# Reading an antibody interface with YbaB

The target is YbaB, a nucleoid-associated protein from Mycobacteriaceae. Its binding site here combines a helical surface with a neighbouring strand and loops, and the binder is an antibody Fv.

Target sequence: MSECRGDPRQWIREYQDRLEVLGQRAQYVQQTVGLVRGHAKDDVGVAVTVGSGGRIEALDLDESTLSMDARDLSAIITRTIAAAQVNAASQIHSTLHDLTGDGPAMDYVKGYLDGGHLGEGDHLGPDS

Starting design: VH: QVQLVQSGAEVKKPGASVKVSCKASGYSFIAYGIHWVRQAPGQGLEWMGRILIFNGDTKYAPRLQDRVTMTRDTSTSTVYMELSSLRSEDTAVYYCARAETTGIDYWGQGTTVTVSS VL: DVVMTQSPLSLPVTLGQPASISCKSSQSVTDEMGESLLNWFQQRPGQSPRRLIYWGSARASGVPDRFSGSGSGTDFTLKISRVEAEDVGVYYCMQYDEWPHTFGQGTRLEIK

A model of the two together, with the target as the first chain:
Amino acid sequence: MSECRGDPRQWIREYQDRLEVLGQRAQYVQQTVGLVRGHAKDDVGVAVTVGSGGRIEALDLDESTLSMDARDLSAIITRTIAAAQVNAASQIHSTLHDLTGDGPAMDYVKGYLDGGHLGEGDHLGPDS
Amino acid sequence: QVQLVQSGAEVKKPGASVKVSCKASGYSFIAYGIHWVRQAPGQGLEWMGRILIFNGDTKYAPRLQDRVTMTRDTSTSTVYMELSSLRSEDTAVYYCARAETTGIDYWGQGTTVTVSS
Amino acid sequence: DVVMTQSPLSLPVTLGQPASISCKSSQSVTDEMGESLLNWFQQRPGQSPRRLIYWGSARASGVPDRFSGSGSGTDFTLKISRVEAEDVGVYYCMQYDEWPHTFGQGTRLEIK
Repeated sequence: MSECRGDPRQWIREYQDRLEVLGQRAQYVQQTVGLVRGHAKDDVGVAVTVGSGGRIEALDLDESTLSMDARDLSAIITRTIAAAQVNAASQIHSTLHDLTGDGPAMDYVKGYLDGGHLGEGDHLGPDS
Repeated sequence: QVQLVQSGAEVKKPGASVKVSCKASGYSFIAYGIHWVRQAPGQGLEWMGRILIFNGDTKYAPRLQDRVTMTRDTSTSTVYMELSSLRSEDTAVYYCARAETTGIDYWGQGTTVTVSS
Repeated sequence: DVVMTQSPLSLPVTLGQPASISCKSSQSVTDEMGESLLNWFQQRPGQSPRRLIYWGSARASGVPDRFSGSGSGTDFTLKISRVEAEDVGVYYCMQYDEWPHTFGQGTRLEIK
């Protein structure tokens, strides 16, 4: 929102429009991140898939793992879940960077935060 | 903390065998695989194979498949790698390494094997 | 076997300057979800290798943040933002997508 004013009704409207864009951007980011899945496969024969929030969505076991003591199998499953969750977090981080780094919505956020002195369509630098 | 402690240096003649041990501590031994990687003097790293501890299943590099054997002893938390029919080109430092879903994460200190006539 | 090709093989660097190491695989080294199954290791003179990076870009615990990995598919890069004296050594990439696992030839980083 520009802090240089002529018509008060105009800058209020511009501010409200920017809030709507931020809201739409946030929703788009949330939806896109919500599609991210984490995977891990352990060579012993355990595979896990988790959702973006870390919820377990699939657990696959090779038949050979059923010969294992329950405690040992539980440890491997737990380790594989943790790995899948780290994998999901890594992919979420990459997805967020792709969406928020150089995208058009990030340009709006930068312009808004810099108080209207920023060159639009231009970098905003460390002052960008 | 994860530790992999290997047996000491060996000097062998061509045609002999060598058996290197790798004792694991600081983690649940049965829940991981152990890989073996070697490095000839001044050269890069060569993957030799791996063993799954819980069932003893092995995979070997095709180049070494006829000469390498990997075993484990769960009662002593120790893995063994045996290389037979040694040649001078088998002179190398031999490493054991732990692996899981993120690849190889911890390495032993290495065991120097020298094959000379 | 998947061939891993590193460049350069020798990398003299002035202290405090950045360094960049390339690793290219003869085929994609990704899982079903597109995650790169690639490690980077550092081997200091006279020492065992040490893991720096897993999944092509995830920094291992205890690794300084001046190390970063990037890339996907067949092309991977390890970067050191500001080389320090302790960074001298040989750097290896390794794919763990296919059997046998295979390493790049190594890149020797030296202070000039």

Binder residues carry H: for the heavy chain or L: for the light chain, while target residues have no prefix. Numbering is sequential along each chain and follows no antibody scheme. Every structure and binding outcome here comes from computation rather than experiment. Each round mutates the baseline, meaning the best design so far.

## Around the Asp43 loop and its neighbouring helices

Round 1. What happens if we mutate H:Arg50 to Glu in CDR-H2 and L:Tyr54 to Ala in the framework?

Prediction: binding is weaker, and the baseline stays. H:Arg50 forms a salt bridge with Asp43, whereas L:Tyr54 only grazes Val86. Glutamate would set one negative charge against another, a plausible cause, but the variant has no reliable pose and the two mutations cannot be separated.

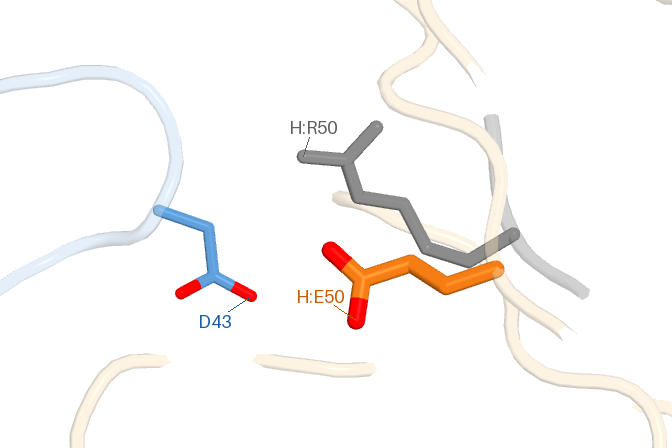
H:Arg50 to Glu beside Asp43, with the old side chain in gray, the new one in orange and the target's residues in blue. Here and below, any dashes link polar atoms that lie close in one sampled model; some don't hold up in repeat predictions, and the text doesn't count them.

Round 2. How about H:Leu52 to Asn in CDR-H2, with L:Trp99 to Lys in CDR-L3?

Prediction: the calculation strongly disfavors the pair. In the baseline, H:Leu52 rests against Asp43 and Val44, and L:Trp99 also meets Asp43. The variant cannot be placed with confidence. Lysine could in principle pair with aspartate, but losing two nonpolar surfaces around this loop probably outweighs any such attraction.

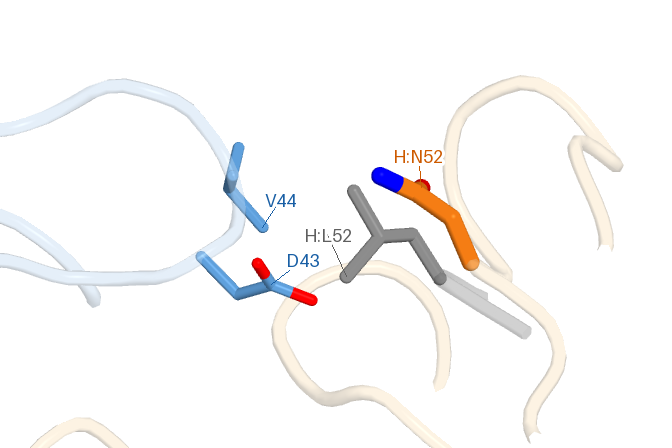
H:Leu52 to Asn, shown with Asp43 and Val44.

Round 3. What follows from H:Leu52 to Lys and H:Phe54 to Tyr in CDR-H2, plus H:Glu100 to Arg in CDR-H3?

Prediction: computed affinity falls sharply, and no dependable pose emerges. H:Leu52 and H:Phe54 normally share Val44, with the ring also reaching Met68, while H:Glu100 brushes Asp42 and Arg79. A charge and a hydroxyl may suit that greasy patch poorly, and the new arginine could repel Arg79.

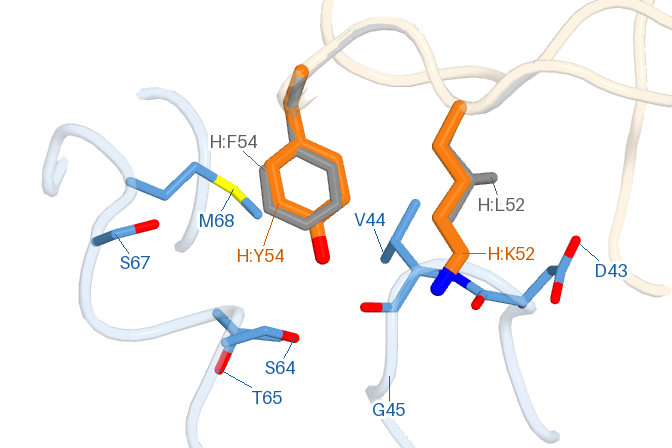
H:Phe54 to Tyr and H:Leu52 to Lys, overlaid on the earlier design's pose near Asp43, Val44 and Met68.

Round 4. What do you expect of H:Arg50 to Lys, H:Thr101 to Arg in CDR-H3, and L:Trp99 to His?

Prediction: this variant is expected to bind far worse. H:Arg50 and L:Trp99 both engage Asp43, and H:Thr101 lies along Ala40, Lys41 and Asp42. Lysine keeps the charge at H:50 but changes its geometry, histidine offers a smaller ring, and arginine may crowd the strand. Without a trustworthy pose, these remain inferences.

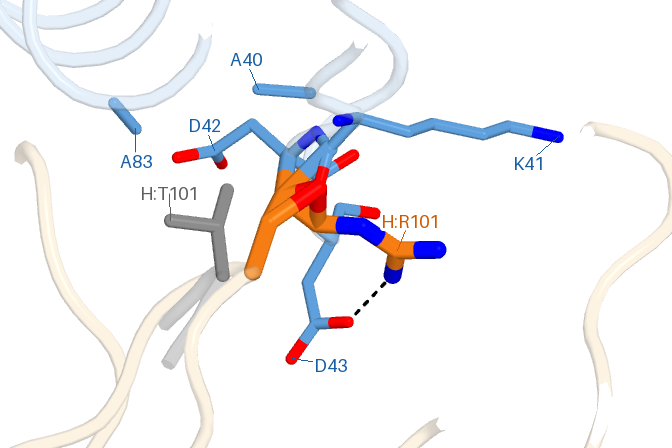
H:Thr101 to Arg beside Ala40, Lys41, Asp42 and Ala83.

Round 5. Where do H:Arg50 to Leu, L:Glu35 to Ser in CDR-L1, and L:Tyr54 to Arg take us?

Prediction: modelled binding is weaker, and the pose is uncertain. Leucine cannot make the Asp43 salt bridge, and serine may be too short to inherit the hydrogen bond from L:Glu35 to Asn87. Arginine also brings a charge near Val86. Any of these could contribute.

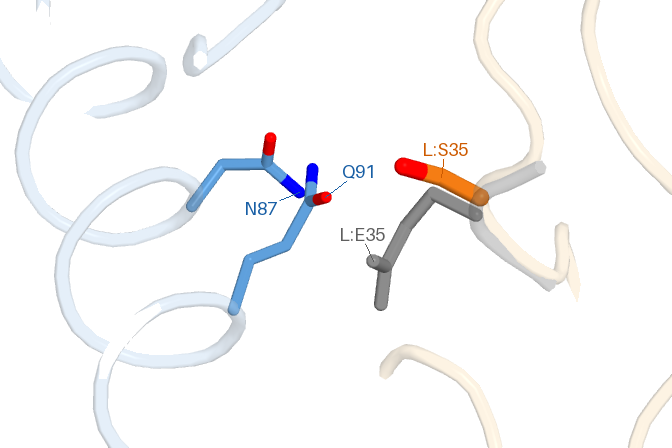
L:Glu35 to Ser, overlaid on the earlier design's pose near Asn87 and Gln91.

Round 6. And if we combine H:Tyr32 to Asp in CDR-H1 with H:Phe54 to Val?

Prediction: the pair is expected to impair binding, so the starting design remains the baseline. Two aromatic rings disappear, one from Arg79 and the other from Val44 and Met68. No pose is well supported, but an acid near Arg79 apparently does not repay the lost packing.

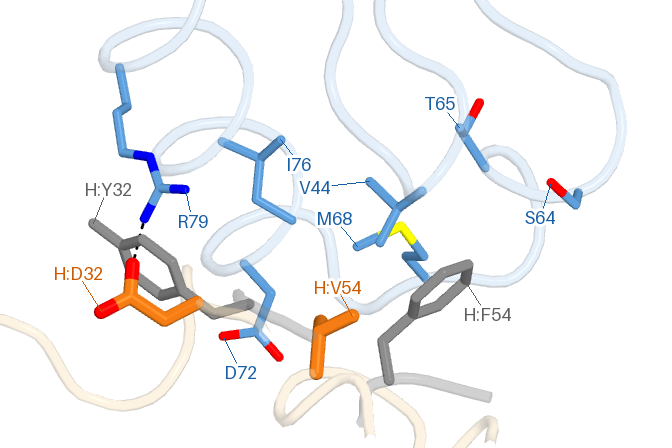
H:Phe54 to Val and H:Tyr32 to Asp, with Val44, Met68 and Arg79.

## The His39 strand and the heavy-chain aromatics

Round 7. Within CDR-L1, what is the effect of L:Met33 to Tyr together with L:Glu35 to Ile?

Prediction: binding is stronger, and both mutations enter the baseline. Tyrosine keeps methionine's contact with His39, while position 35 trades its hydrogen bond to Asn87 for packing against that same histidine. The pose shifts, and L:Glu32 gains a salt bridge with Lys41. Better enclosure of His39 may help, though neither mutation can take the credit alone.

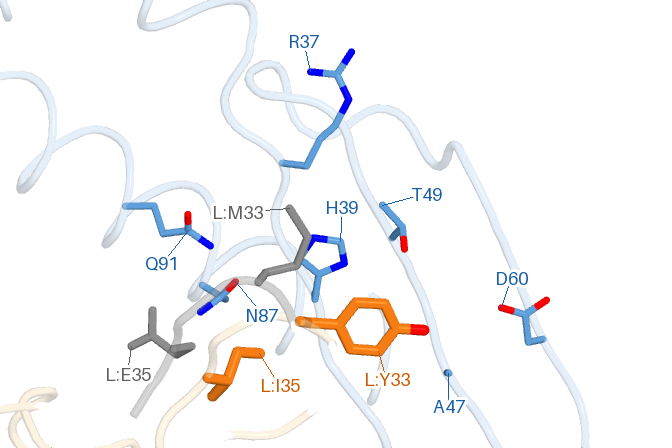
L:Met33 to Tyr and L:Glu35 to Ile, with His39 and Asn87 among the target residues.

Round 8. How does the design respond to H:Leu52 to Arg, H:Phe54 to Trp and L:Tyr33 to His?

Prediction: computed affinity drops steeply, leaving no credible pose. The original side chains touch Asp43 and Val44 (H:Leu52), Val44, Ser64 and Met68 (H:Phe54), and His39 (L:Tyr33). Extra charge and bulk around Val44 offer one explanation, but the histidine's share is unknown.

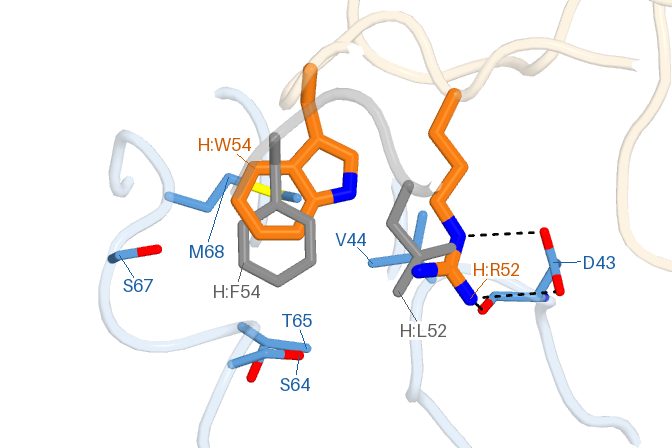
H:Phe54 to Trp and H:Leu52 to Arg near Asp43, Val44, Ser64 and Met68.

Round 9. What does H:Tyr32 to Gln do by itself?

Prediction: binding is about the same, and the baseline keeps tyrosine. Glutamine lies against Arg79 as the ring does, so this contact seems not to require an aromatic residue. That does not clear the shorter, charged aspartate of round 6.

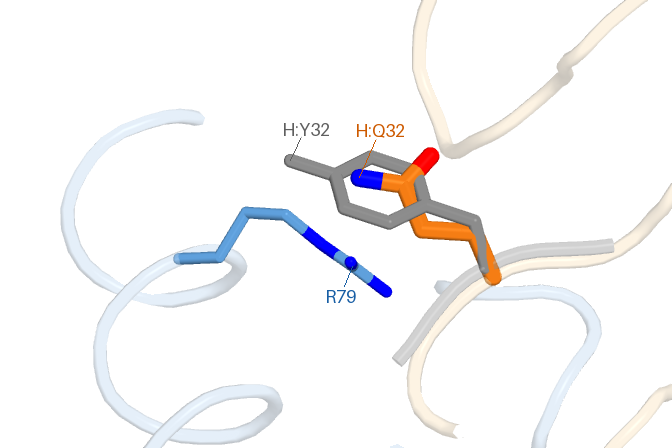
H:Tyr32 to Gln beside Arg79.

Round 10. And L:Tyr33 to Ile by itself?

Prediction: the calculation disfavors it. Isoleucine still touches His39, but the pose moves and the salt bridge between L:Glu32 and Lys41 is lost. A flat ring may position this loop better than a branched side chain does. Keeping a local contact does not guarantee keeping its neighbours.

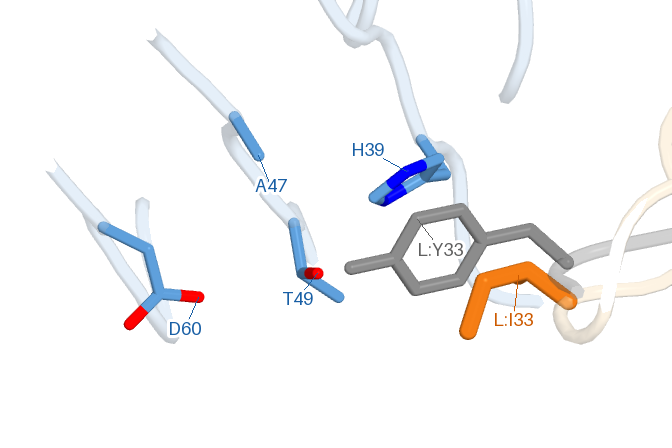
L:Tyr33 to Ile with His39, Ala47, Thr49 and Asp60.

## The rim and the contacts it surrounds

Round 11. What comes of L:Ala58 to Leu in CDR-L2?

Prediction: computed affinity rises, and leucine joins the baseline. Alanine has no persistent target contact, whereas leucine reaches Ser90 on the helix, with a shift in pose. This single mutation accounts for the gain, probably because the longer side chain fills space at the interface edge.

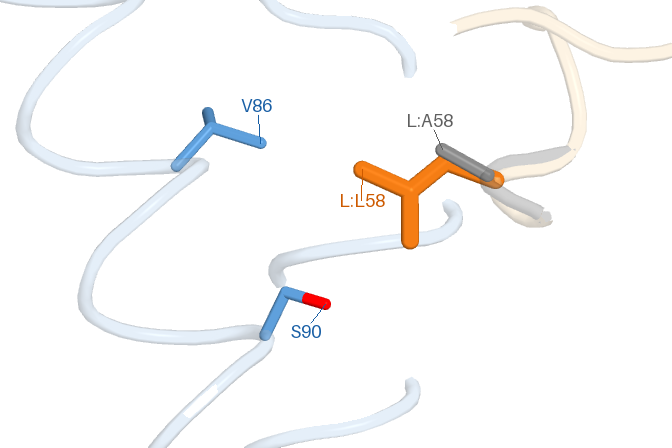
L:Ala58 to Leu near Val86 and Ser90, with the earlier binder overlaid on the variant's pose.

Round 12. What about H:Tyr27 to Phe in CDR-H1?

Prediction: binding is essentially unchanged, and the mutation is not kept. Neither ring holds a steady contact with the target, which may be why the hydroxyl matters little. Elsewhere, L:Trp55 picks up Leu118 without evident benefit.

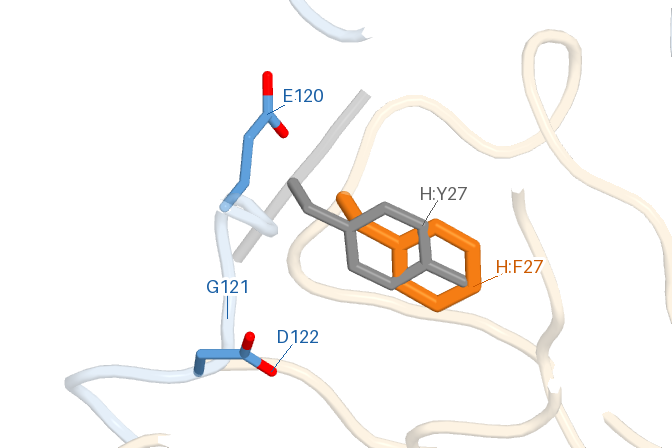
H:Tyr27 to Phe, shown with Glu120, Gly121 and Asp122.

Round 13. How do H:Thr101 to Tyr, L:Tyr33 to Thr and, in CDR-L2, L:Ser61 to Lys fare together?

Prediction: the variant is expected to bind worse. H:Tyr101 retains Ala40 and Lys41 but gives up threonine's contact with Ala83 and hydrogen bond to Asp42. L:Thr33 still meets His39, while L:Lys61 loses serine's faint touch on Gly116.

In the shifted pose, H:Ser28 gains a hydrogen bond to Asp72, but L:Ile35 leaves His39 and L:Trp99 leaves Asp43. Bulk at H:101 and branching at L:33 are both reasonable suspects.

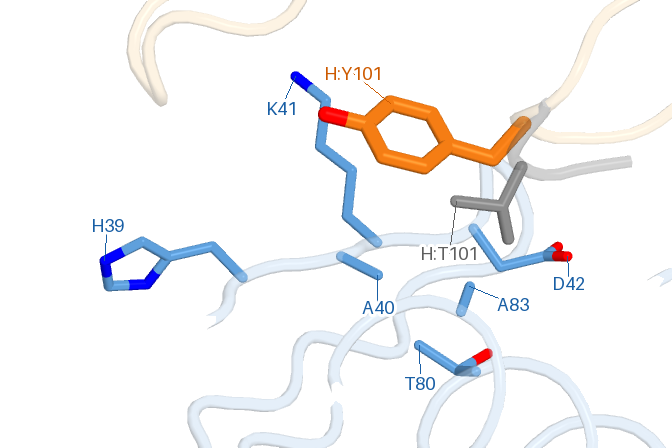
H:Thr101 to Tyr beside Ala40, Lys41, Asp42 and Ala83.

Round 14. What if only L:Ser61 changes, this time to Arg?

Prediction: computed affinity holds about level, so serine stays. Arginine rests against Glu120, where serine only skims Gly116. An added contact at the rim may be worth little if it requires ordering a long, flexible side chain.

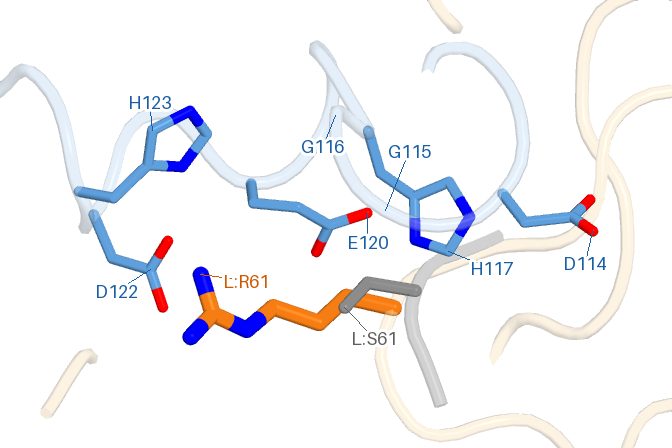
L:Ser61 to Arg near Gly116 and Glu120.

Round 15. What happens when H:Leu52 to Asn is paired with L:Tyr33 to His?

Prediction: binding is much weaker. Histidine maintains the contact with His39, but asparagine lets go of Asp43 and Val44. H:Phe54 also loses Val44, and L:Trp99 loses Asp43. These losses cluster around H:52, suggesting that leucine helps its neighbours sit against the target loop.

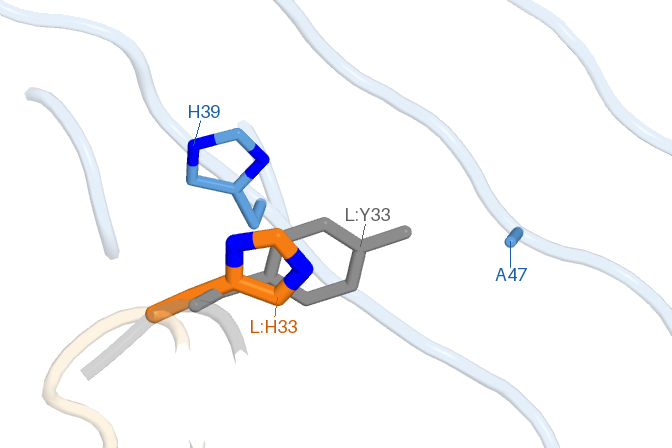
L:Tyr33 to His with His39 and Ala47.

## Around the Asp72 helix

Round 16. What would you guess for H:Ser28 to Glu in CDR-H1, H:Phe54 to Ile and L:Leu58 to His?

Prediction: the trio is heavily disfavored by the calculation. Glutamate loses serine's slight contact with Asp72, perhaps through charge repulsion. Isoleucine keeps Val44 and Met68 but exchanges Ser64 and Thr65 for Asp72. Histidine stays against Ser90 and adds a hydrogen bond to it. These modest contact changes do not readily explain so large a decline.

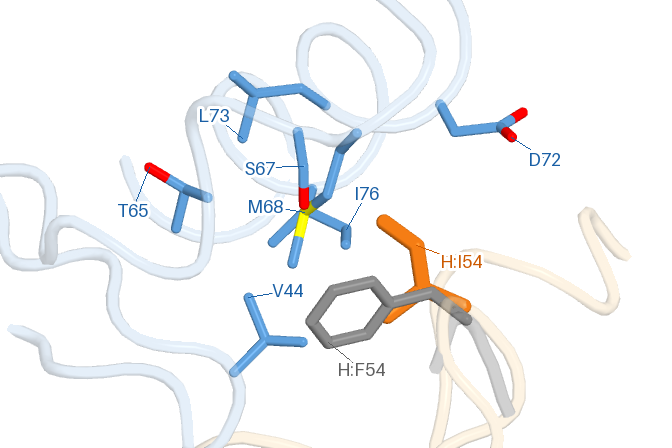
H:Phe54 to Ile among Val44, Thr65, Met68 and Asp72.

Round 17. What results from H:Tyr27 to Met and H:Ile30 to Arg in CDR-H1, together with L:Tyr33 to His?

Prediction: the set is expected to improve binding, and all three enter the baseline. Arginine preserves isoleucine's packing against Asp72 and adds a salt bridge, the likeliest source of the gain, although no variant isolates it. H:Met27, like tyrosine, makes no lasting contact, and L:His33 remains against His39. Histidine's presence here strengthens the suspicion that H:Leu52 to Asn drives the loss in round 15.

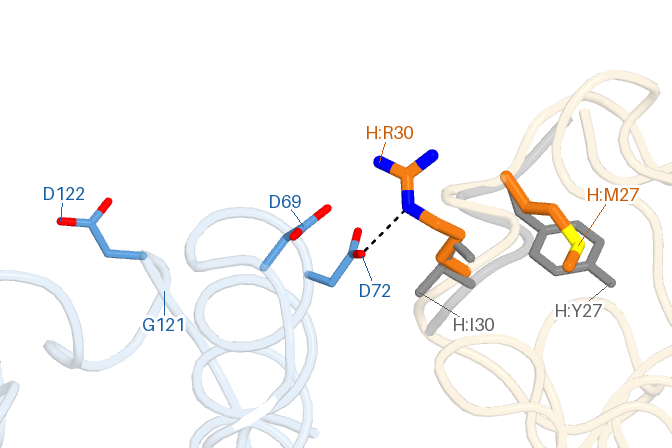
H:Ile30 to Arg and H:Tyr27 to Met, with Asp69, Asp72, Gly121 and Asp122.

## The whole interface

The round 17 design is the best overall, with a confidently modelled interface and far stronger predicted binding than the start. It carries H:Met27, H:Arg30, L:His33, L:Ile35 and L:Leu58.

Its sequence: VH: QVQLVQSGAEVKKPGASVKVSCKASGMSFRAYGIHWVRQAPGQGLEWMGRILIFNGDTKYAPRLQDRVTMTRDTSTSTVYMELSSLRSEDTAVYYCARAETTGIDYWGQGTTVTVSS VL: DVVMTQSPLSLPVTLGQPASISCKSSQSVTDEHGISLLNWFQQRPGQSPRRLIYWGSLRASGVPDRFSGSGSGTDFTLKISRVEAEDVGVYYCMQYDEWPHTFGQGTRLEIK

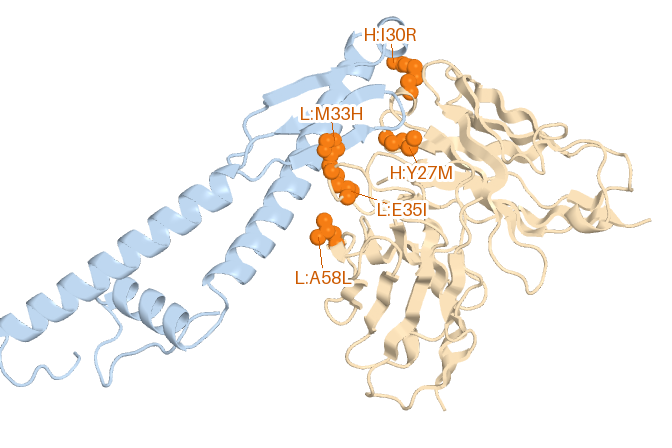
The final complex, with the target in pale blue, the binder in pale orange and side chains that differ from the start as orange spheres.

What, then, does YbaB want from a binder? The predictions favor positive charges facing two aspartates, H:Arg50 at Asp43 and H:Arg30 at Asp72. They also favor nonpolar packing, with H:Leu52 and H:Phe54 on Val44, the latter reaching Met68, and L:Trp99 against Asp43. A compact H:Thr101 fits along Lys41 and Asp42. Because these positions change only in combinations, their individual roles are inferred.

On the light chain, the calculation favors a ring at L:33 alongside L:Ile35, both against His39. It prefers leucine to alanine at L:58, although that Ser90 contact is not among the final model's main ones. L:Trp55 covers Ala83, Val86 and Asn87, and H:Ala31 meets Ile76 and makes a backbone hydrogen bond to Arg79, but neither is varied. H:27, H:32 and L:61 tolerate the single mutations tried.

The predictions argue against polar or charged residues at H:52, bulky ones at H:101, isoleucine in place of the ring at L:33, and combinations that give up H:Arg50, H:Phe54 or L:Trp99.